Researcher: A leucine on a helix, with an arginine and a lysine nearby, marks this site on the toxin Cry1Ac domain D-VI-related protein from Enterococcus hirae.

The target sequence, possibly a single domain, is: MTVNAAQQVTVSDSTVRNAVEAVNNLFTDNTYTTLSPNTTTETIKEARTLILKAVGKCDIVHLSNLCKKAESLLLESTNSVDSAVLNAVEAVNNLFTDNT

The starting nanobody is: QVQLVESGGGMVQPGGSLRLSCAASGFTFSDYLMSWVRRAPGKGPEWVSVILDDGGLSSYADSVEGRFTISRDNAKNTLYLQMNSLKPEDTALYYCARYSRIRGNELDYWGQGTQVTVSS

Modeller: The interfaces are model-generated and the binding effects predicted from them, so neither is measured. Numbering runs sequentially along each chain, without an antibody scheme. Each candidate carries substitutions in the binder and is compared with the reference, the best design so far.

Researcher: N105 in CDR3 grazes target M1, C58 and D59. What does N105G do?

Modeller: Predicted affinity is far lower, and no reliable pose emerges. Glycine may make the loop too flexible, since those faint contacts hardly explain the loss.

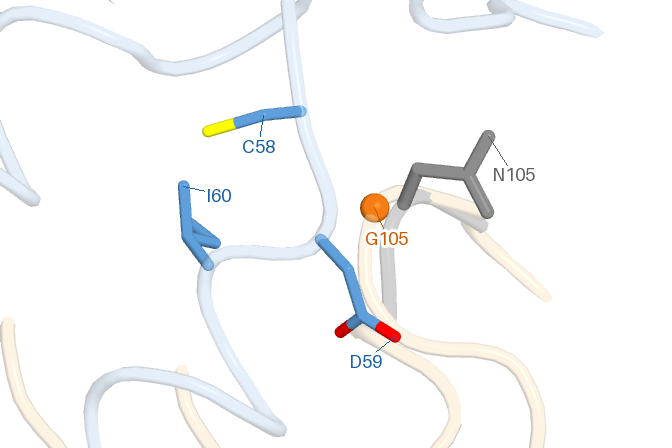
N105G is shown near target C58, D59 and I60, with the old side chain gray, the new one orange and target residues blue. The close-ups each come from a single predicted structure, whose polar contacts are dashed; the text follows the consensus of the predictions, so the two can differ.

Researcher: In CDR2, L57 rests against target K45 and R48, while S59 touches target L52 and hydrogen-bonds to its backbone. What about L57A+S59Y?

Modeller: The modelled interaction gets stronger, making this the reference. Y59 lies against target L52, K53 and V55, while A57 makes only light contact. Binder V50 reaches target L52, and binder L52 and D54 meet target R48, the aspartate through a salt bridge. G104 loses its backbone hydrogen bond to target D59. The ring's broader coverage may help, but this pair cannot separate the two effects.

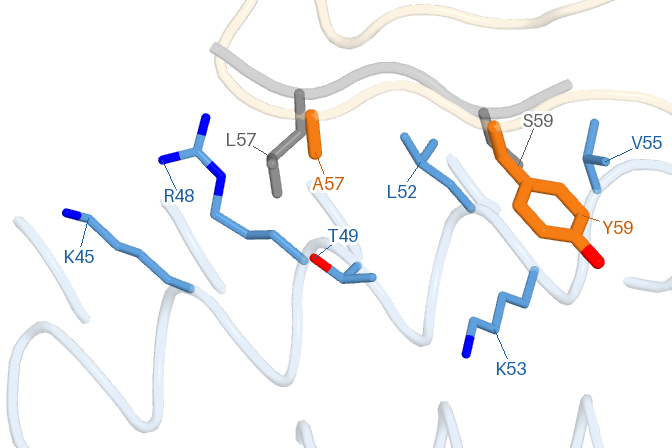
L57A+S59Y is shown with target K45, R48, T49, L52, K53 and V55.

Researcher: Binder L52 now contacts target R48 and L52, and Y59 covers target L52, K53 and V55. How does L52F+Y59S fare?

Modeller: The predicted effect is strongly negative, with no dependable placement. Phenylalanine could crowd the helix, serine could leave it uncovered, or both.

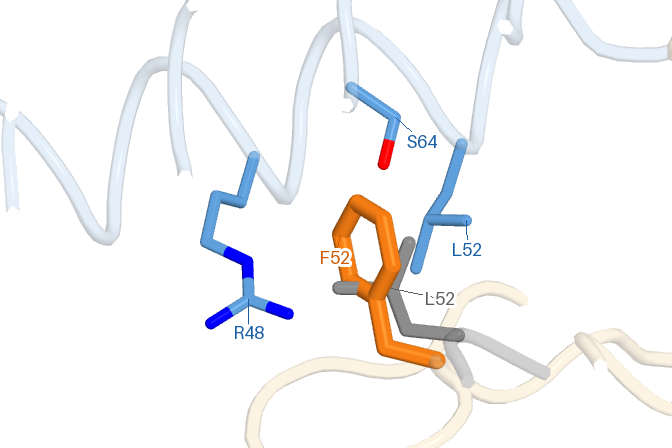
Binder L52F is shown with target R48, L52 and S64.

Researcher: R101 in CDR3 only brushes target V61. And R101Q?

Modeller: It is expected to enhance affinity and is carried forward. Q101 also just brushes V61, but the hydrogen bond from binder G104 to target D59 returns. A smaller, neutral side chain may let the loop settle better.

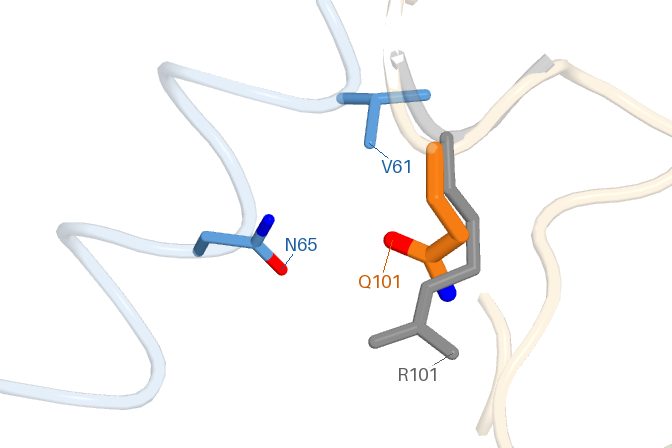
R101Q is shown with target V61 and N65.

Researcher: What about Y59S alone, removing the ring from target L52, K53 and V55?

Modeller: Predicted affinity is lower, so tyrosine stays. Serine touches target L52 and regains the backbone hydrogen bond, and binder D53 adds contact with target K68. Covering nonpolar surface seems worth more here than that bond.

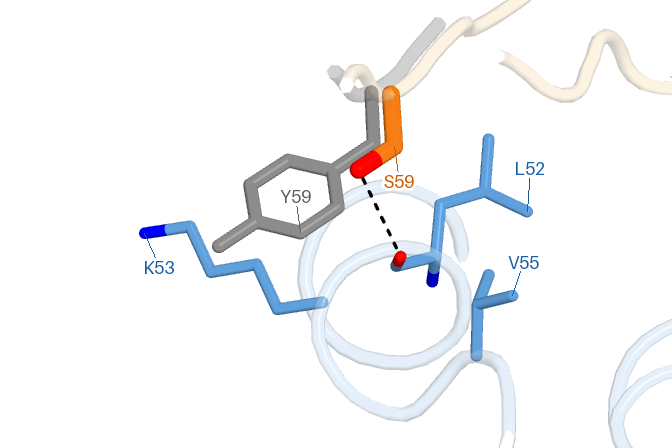
Y59S is shown with target L52, K53 and V55.

Researcher: In CDR3, S100 skims target V61, and N105 skims C58 and D59. What follows from S100W+N105K?

Modeller: The modelled interaction gets much weaker, and the pose is uncertain. Added bulk or charge might disturb the loop, though neither substitution can be singled out.

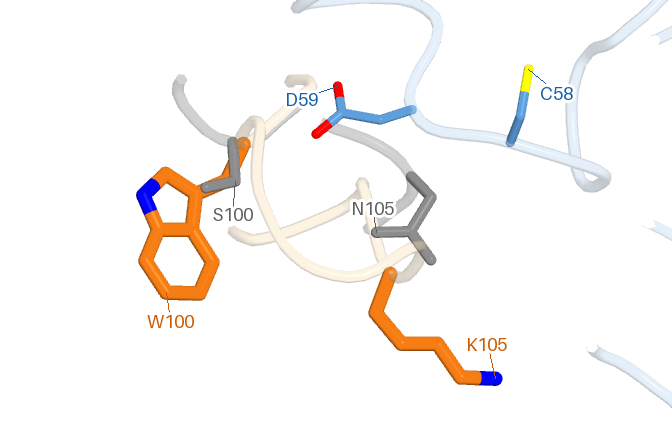
S100W+N105K is laid onto the reference pose beside target C58 and D59.

Researcher: V50 in CDR2 sits against target L52 and V55, and G104's backbone bonds to target D59. What of V50S+G104A?

Modeller: The pair is expected to reduce affinity sharply, leaving no trustworthy pose. Serine would give up hydrophobic contact, and alanine may restrict a backbone shape open to glycine. Either could be responsible.

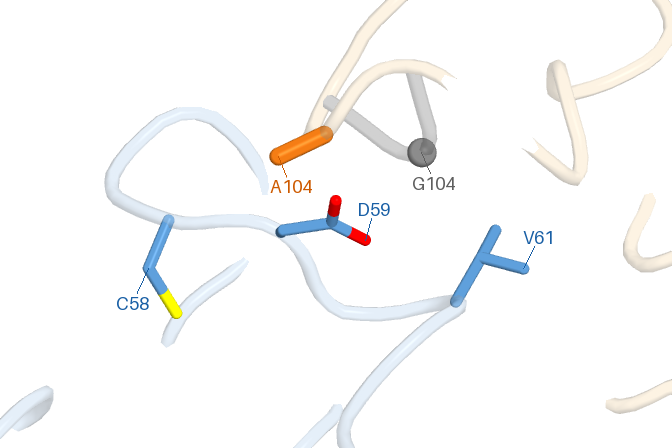
G104A is laid onto the reference pose near target C58, D59 and V61.

Researcher: D53 in CDR2 forms a salt bridge with target K68. How does D53N compare?

Modeller: Its predicted affinity is far lower, and the binder cannot be placed reliably. Asparagine has nearly the same shape without the charge, which suggests that the charge pairing matters.

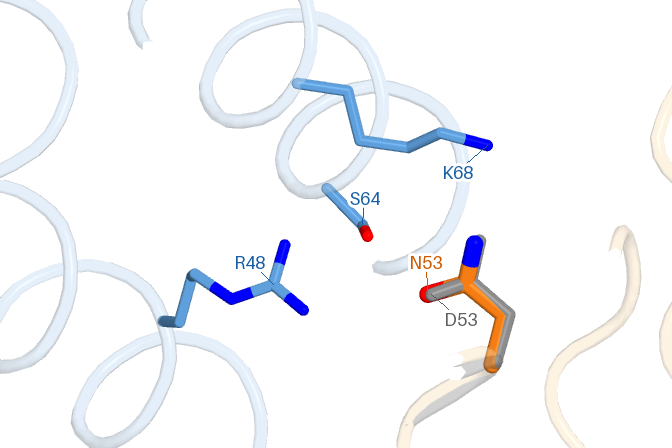
D53N is laid onto the reference pose with target R48, S64 and K68.

Researcher: Binder L52 leans on target R48 and L52, while I102 in CDR3 scarcely reaches target D59. What does L52V+I102R give?

Modeller: A negative predicted effect. V52 keeps only the contact with target L52, and R102 finds no stable partner. Binder L33 gains target V61 and S64, but G104's bond to D59 disappears. Shorter reach or a shifted CDR3 could explain it.

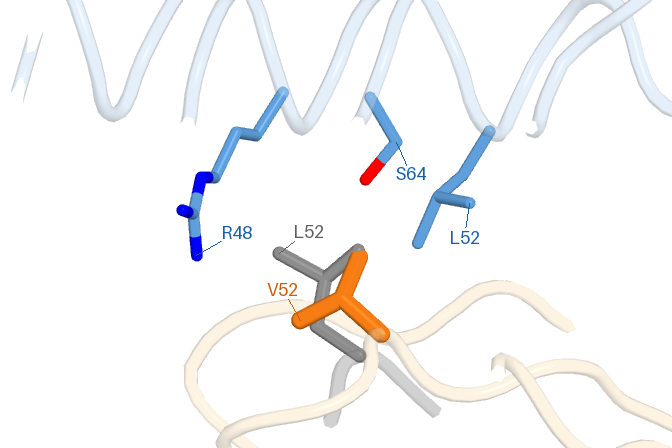
Binder L52V is shown with target R48, L52 and S64.

Researcher: Y59 spans target L52, K53 and V55, and Q101 grazes target V61. And Y59W+Q101S?

Modeller: Predicted affinity falls steeply, with no convincing pose. Tryptophan may be too large for the tyrosine's place, but serine's effect on CDR3 cannot be excluded.

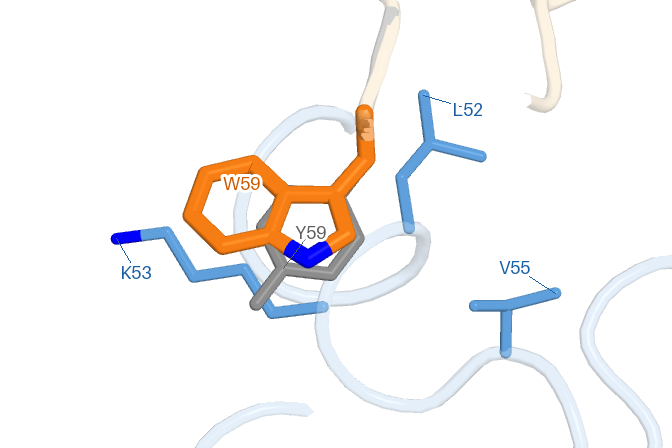
Y59W is laid onto the reference pose against target L52, K53 and V55.

Researcher: L33 in CDR1 rests on target I60, and S100 lightly touches target V61. What happens with L33M+S100Y?

Modeller: The modelled interaction becomes far weaker. No pose is firm enough to show why, though flexible methionine or bulky tyrosine might upset the fit.

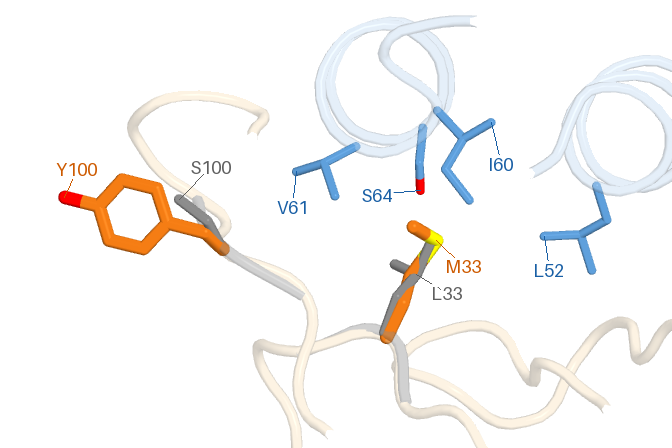
L33M+S100Y is laid onto the reference pose near target L52, I60, V61 and S64.

Researcher: Y99 in CDR3 contacts target I60 and V61, with S100 at the edge of V61. How about Y99F+S100R?

Modeller: The predicted effect is large and negative, and the placement is unresolved. The missing hydroxyl or the added arginine could matter. Larger residues at 100 have fared badly each time, but always alongside another substitution.

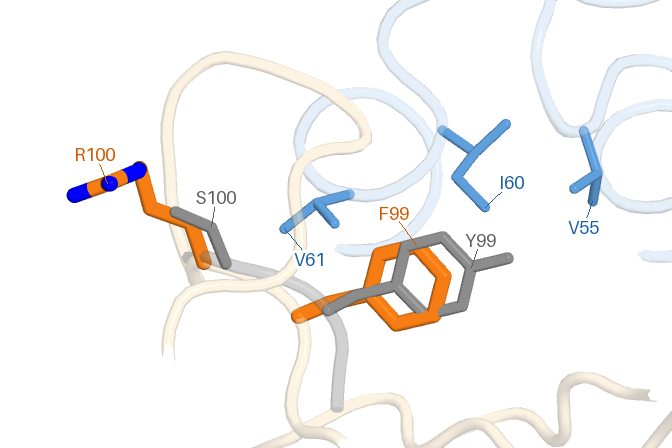
Y99F+S100R is shown with target V55, I60 and V61.

Researcher: In CDR2, D54 forms a salt bridge with target R48 but lies near the like-charged E71. A57 just reaches target T49 and L52. What does D54I+A57V do?

Modeller: Predicted affinity is higher, and this becomes the reference. V57 fits against target R48, T49 and L52, while I54 only grazes R48 and E71. In CDR3, Y99 gains target V55, N105 settles against C58, and G104 adds a backbone-to-backbone hydrogen bond with I60. Fuller packing, relief of repulsion or both may outweigh the lost salt bridge.

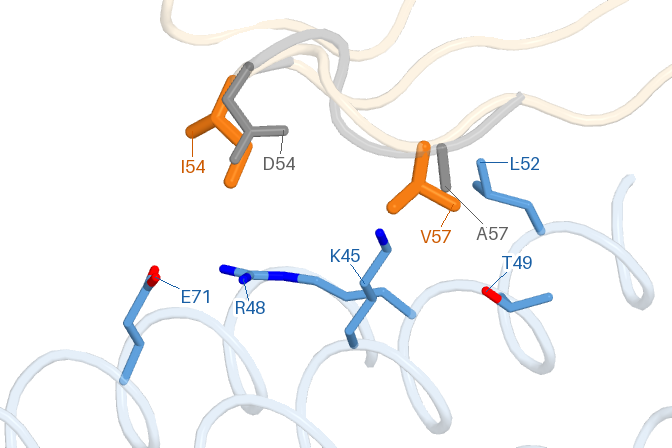
D54I+A57V is shown with target K45, R48, T49, L52 and E71.

Researcher: Binder L52 still meets target R48 and L52. And L52W?

Modeller: That is expected to reduce affinity greatly, and no credible pose remains. Together with the phenylalanine and valine candidates, it suggests a leucine-sized space, although only tryptophan appears alone.

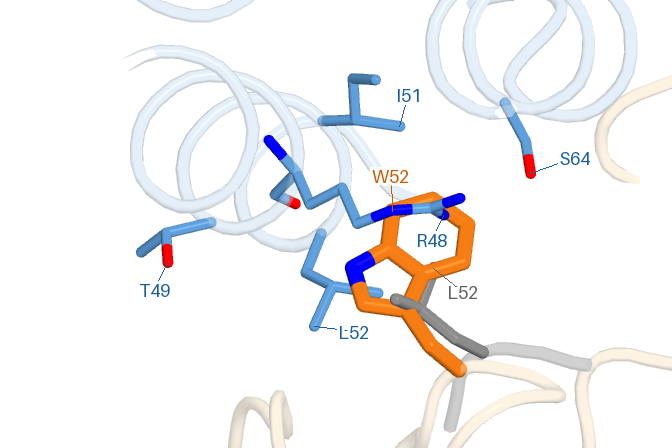
Binder L52W is shown with target R48, T49, I51, L52 and S64.

Researcher: What about L33F, where the leucine lies against target I60?

Modeller: The modelled interaction gets much weaker, without a settled pose. A rigid ring probably fits poorly where a branched aliphatic side chain meets the helix.

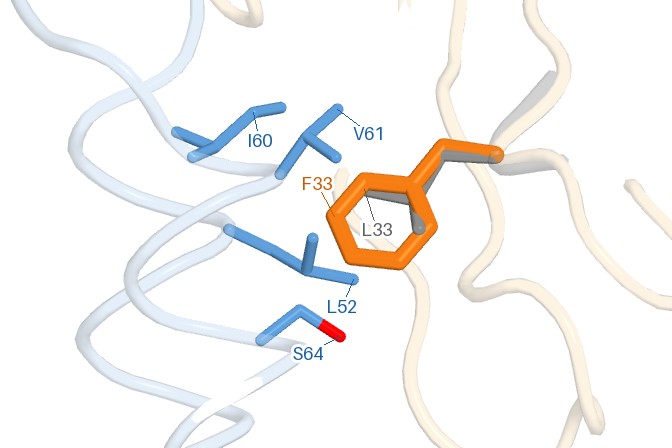
L33F is laid onto the reference pose beside target L52, I60, V61 and S64.

Researcher: How does D53E fare, given the aspartate's salt bridge to target K68?

Modeller: The predicted effect is negative. Glutamate keeps the bridge and adds a hydrogen bond to target S64, so the contacts do not explain the decline. Its extra length may cost strain or flexibility.

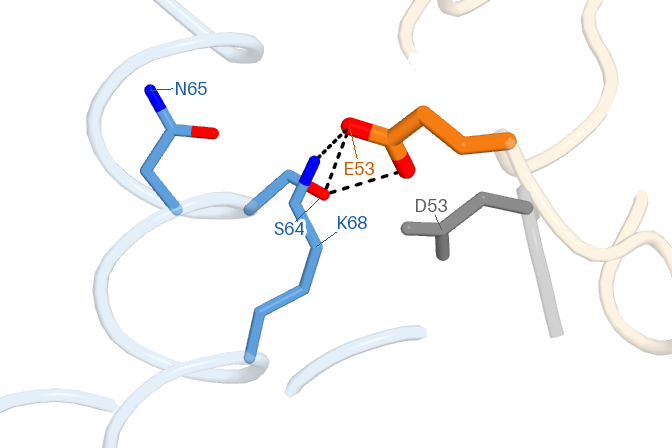
D53E is shown with target S64, N65 and K68.

Researcher: G104's backbone hydrogen-bonds to target D59 and I60. What does G104R bring?

Modeller: Lower predicted affinity. Arginine lies against D59 without a salt bridge, and both backbone bonds vanish. Binder N105 gains a bond to D59's backbone, but Y99 loses target V55. Glycine probably lets the loop approach more closely.

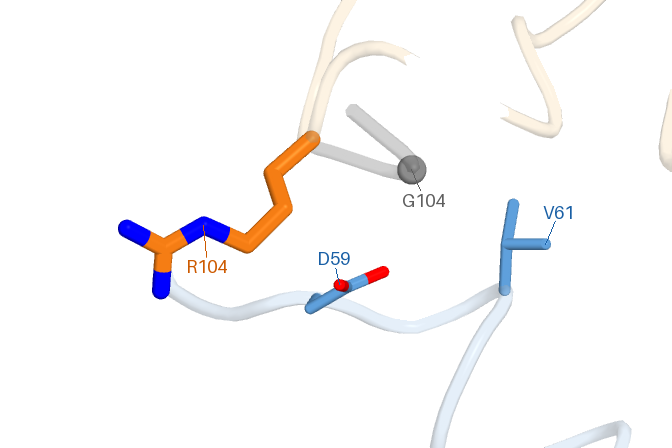
G104R is shown with target D59 and V61.

Researcher: Which design ranks highest overall?

Modeller: The one carrying D54I+L57V+S59Y+R101Q relative to the start. Its predicted affinity is far higher, and its interface is modelled with confidence.

Its sequence is: QVQLVESGGGMVQPGGSLRLSCAASGFTFSDYLMSWVRRAPGKGPEWVSVILDIGGVSYYADSVEGRFTISRDNAKNTLYLQMNSLKPEDTALYYCARYSQIRGNELDYWGQGTQVTVSS

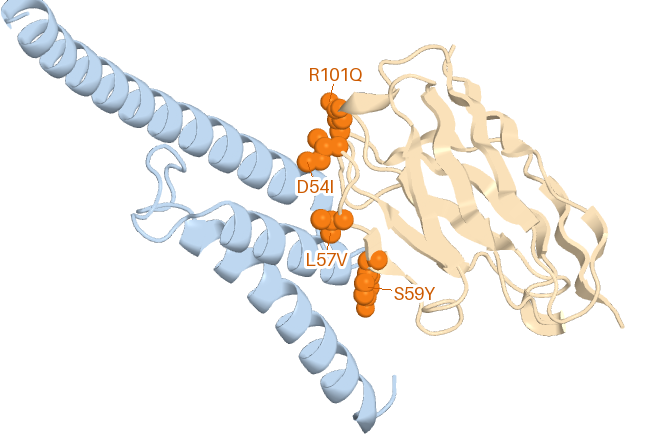
The whole final complex is shown with the target pale blue, the binder pale orange and side chains that differ from the start as orange spheres.

Researcher: What does this target want from a binder?

Modeller: The predictions favor closely fitted hydrophobic cover over target L52, V55 and I60. Binder L33, V50, L52 and V57 supply modest aliphatic side chains, while framework W47, Y59 and Y99 supply rings. Aspartate at 53 suits target K68 in charge and apparently in length, and glycine at 104 allows backbone bonds to target D59 and I60. Asparagine is preferred to glycine at 105, and glutamine to arginine at 101. The salt bridge from 54 appears dispensable, at least alongside V57.

They disfavor large rings at binder positions 33 and 52, serine at 59, neutralizing or lengthening D53, and arginine at 104. Bulk at 100 and tryptophan at 59 are also suspect, though that evidence comes only from paired substitutions.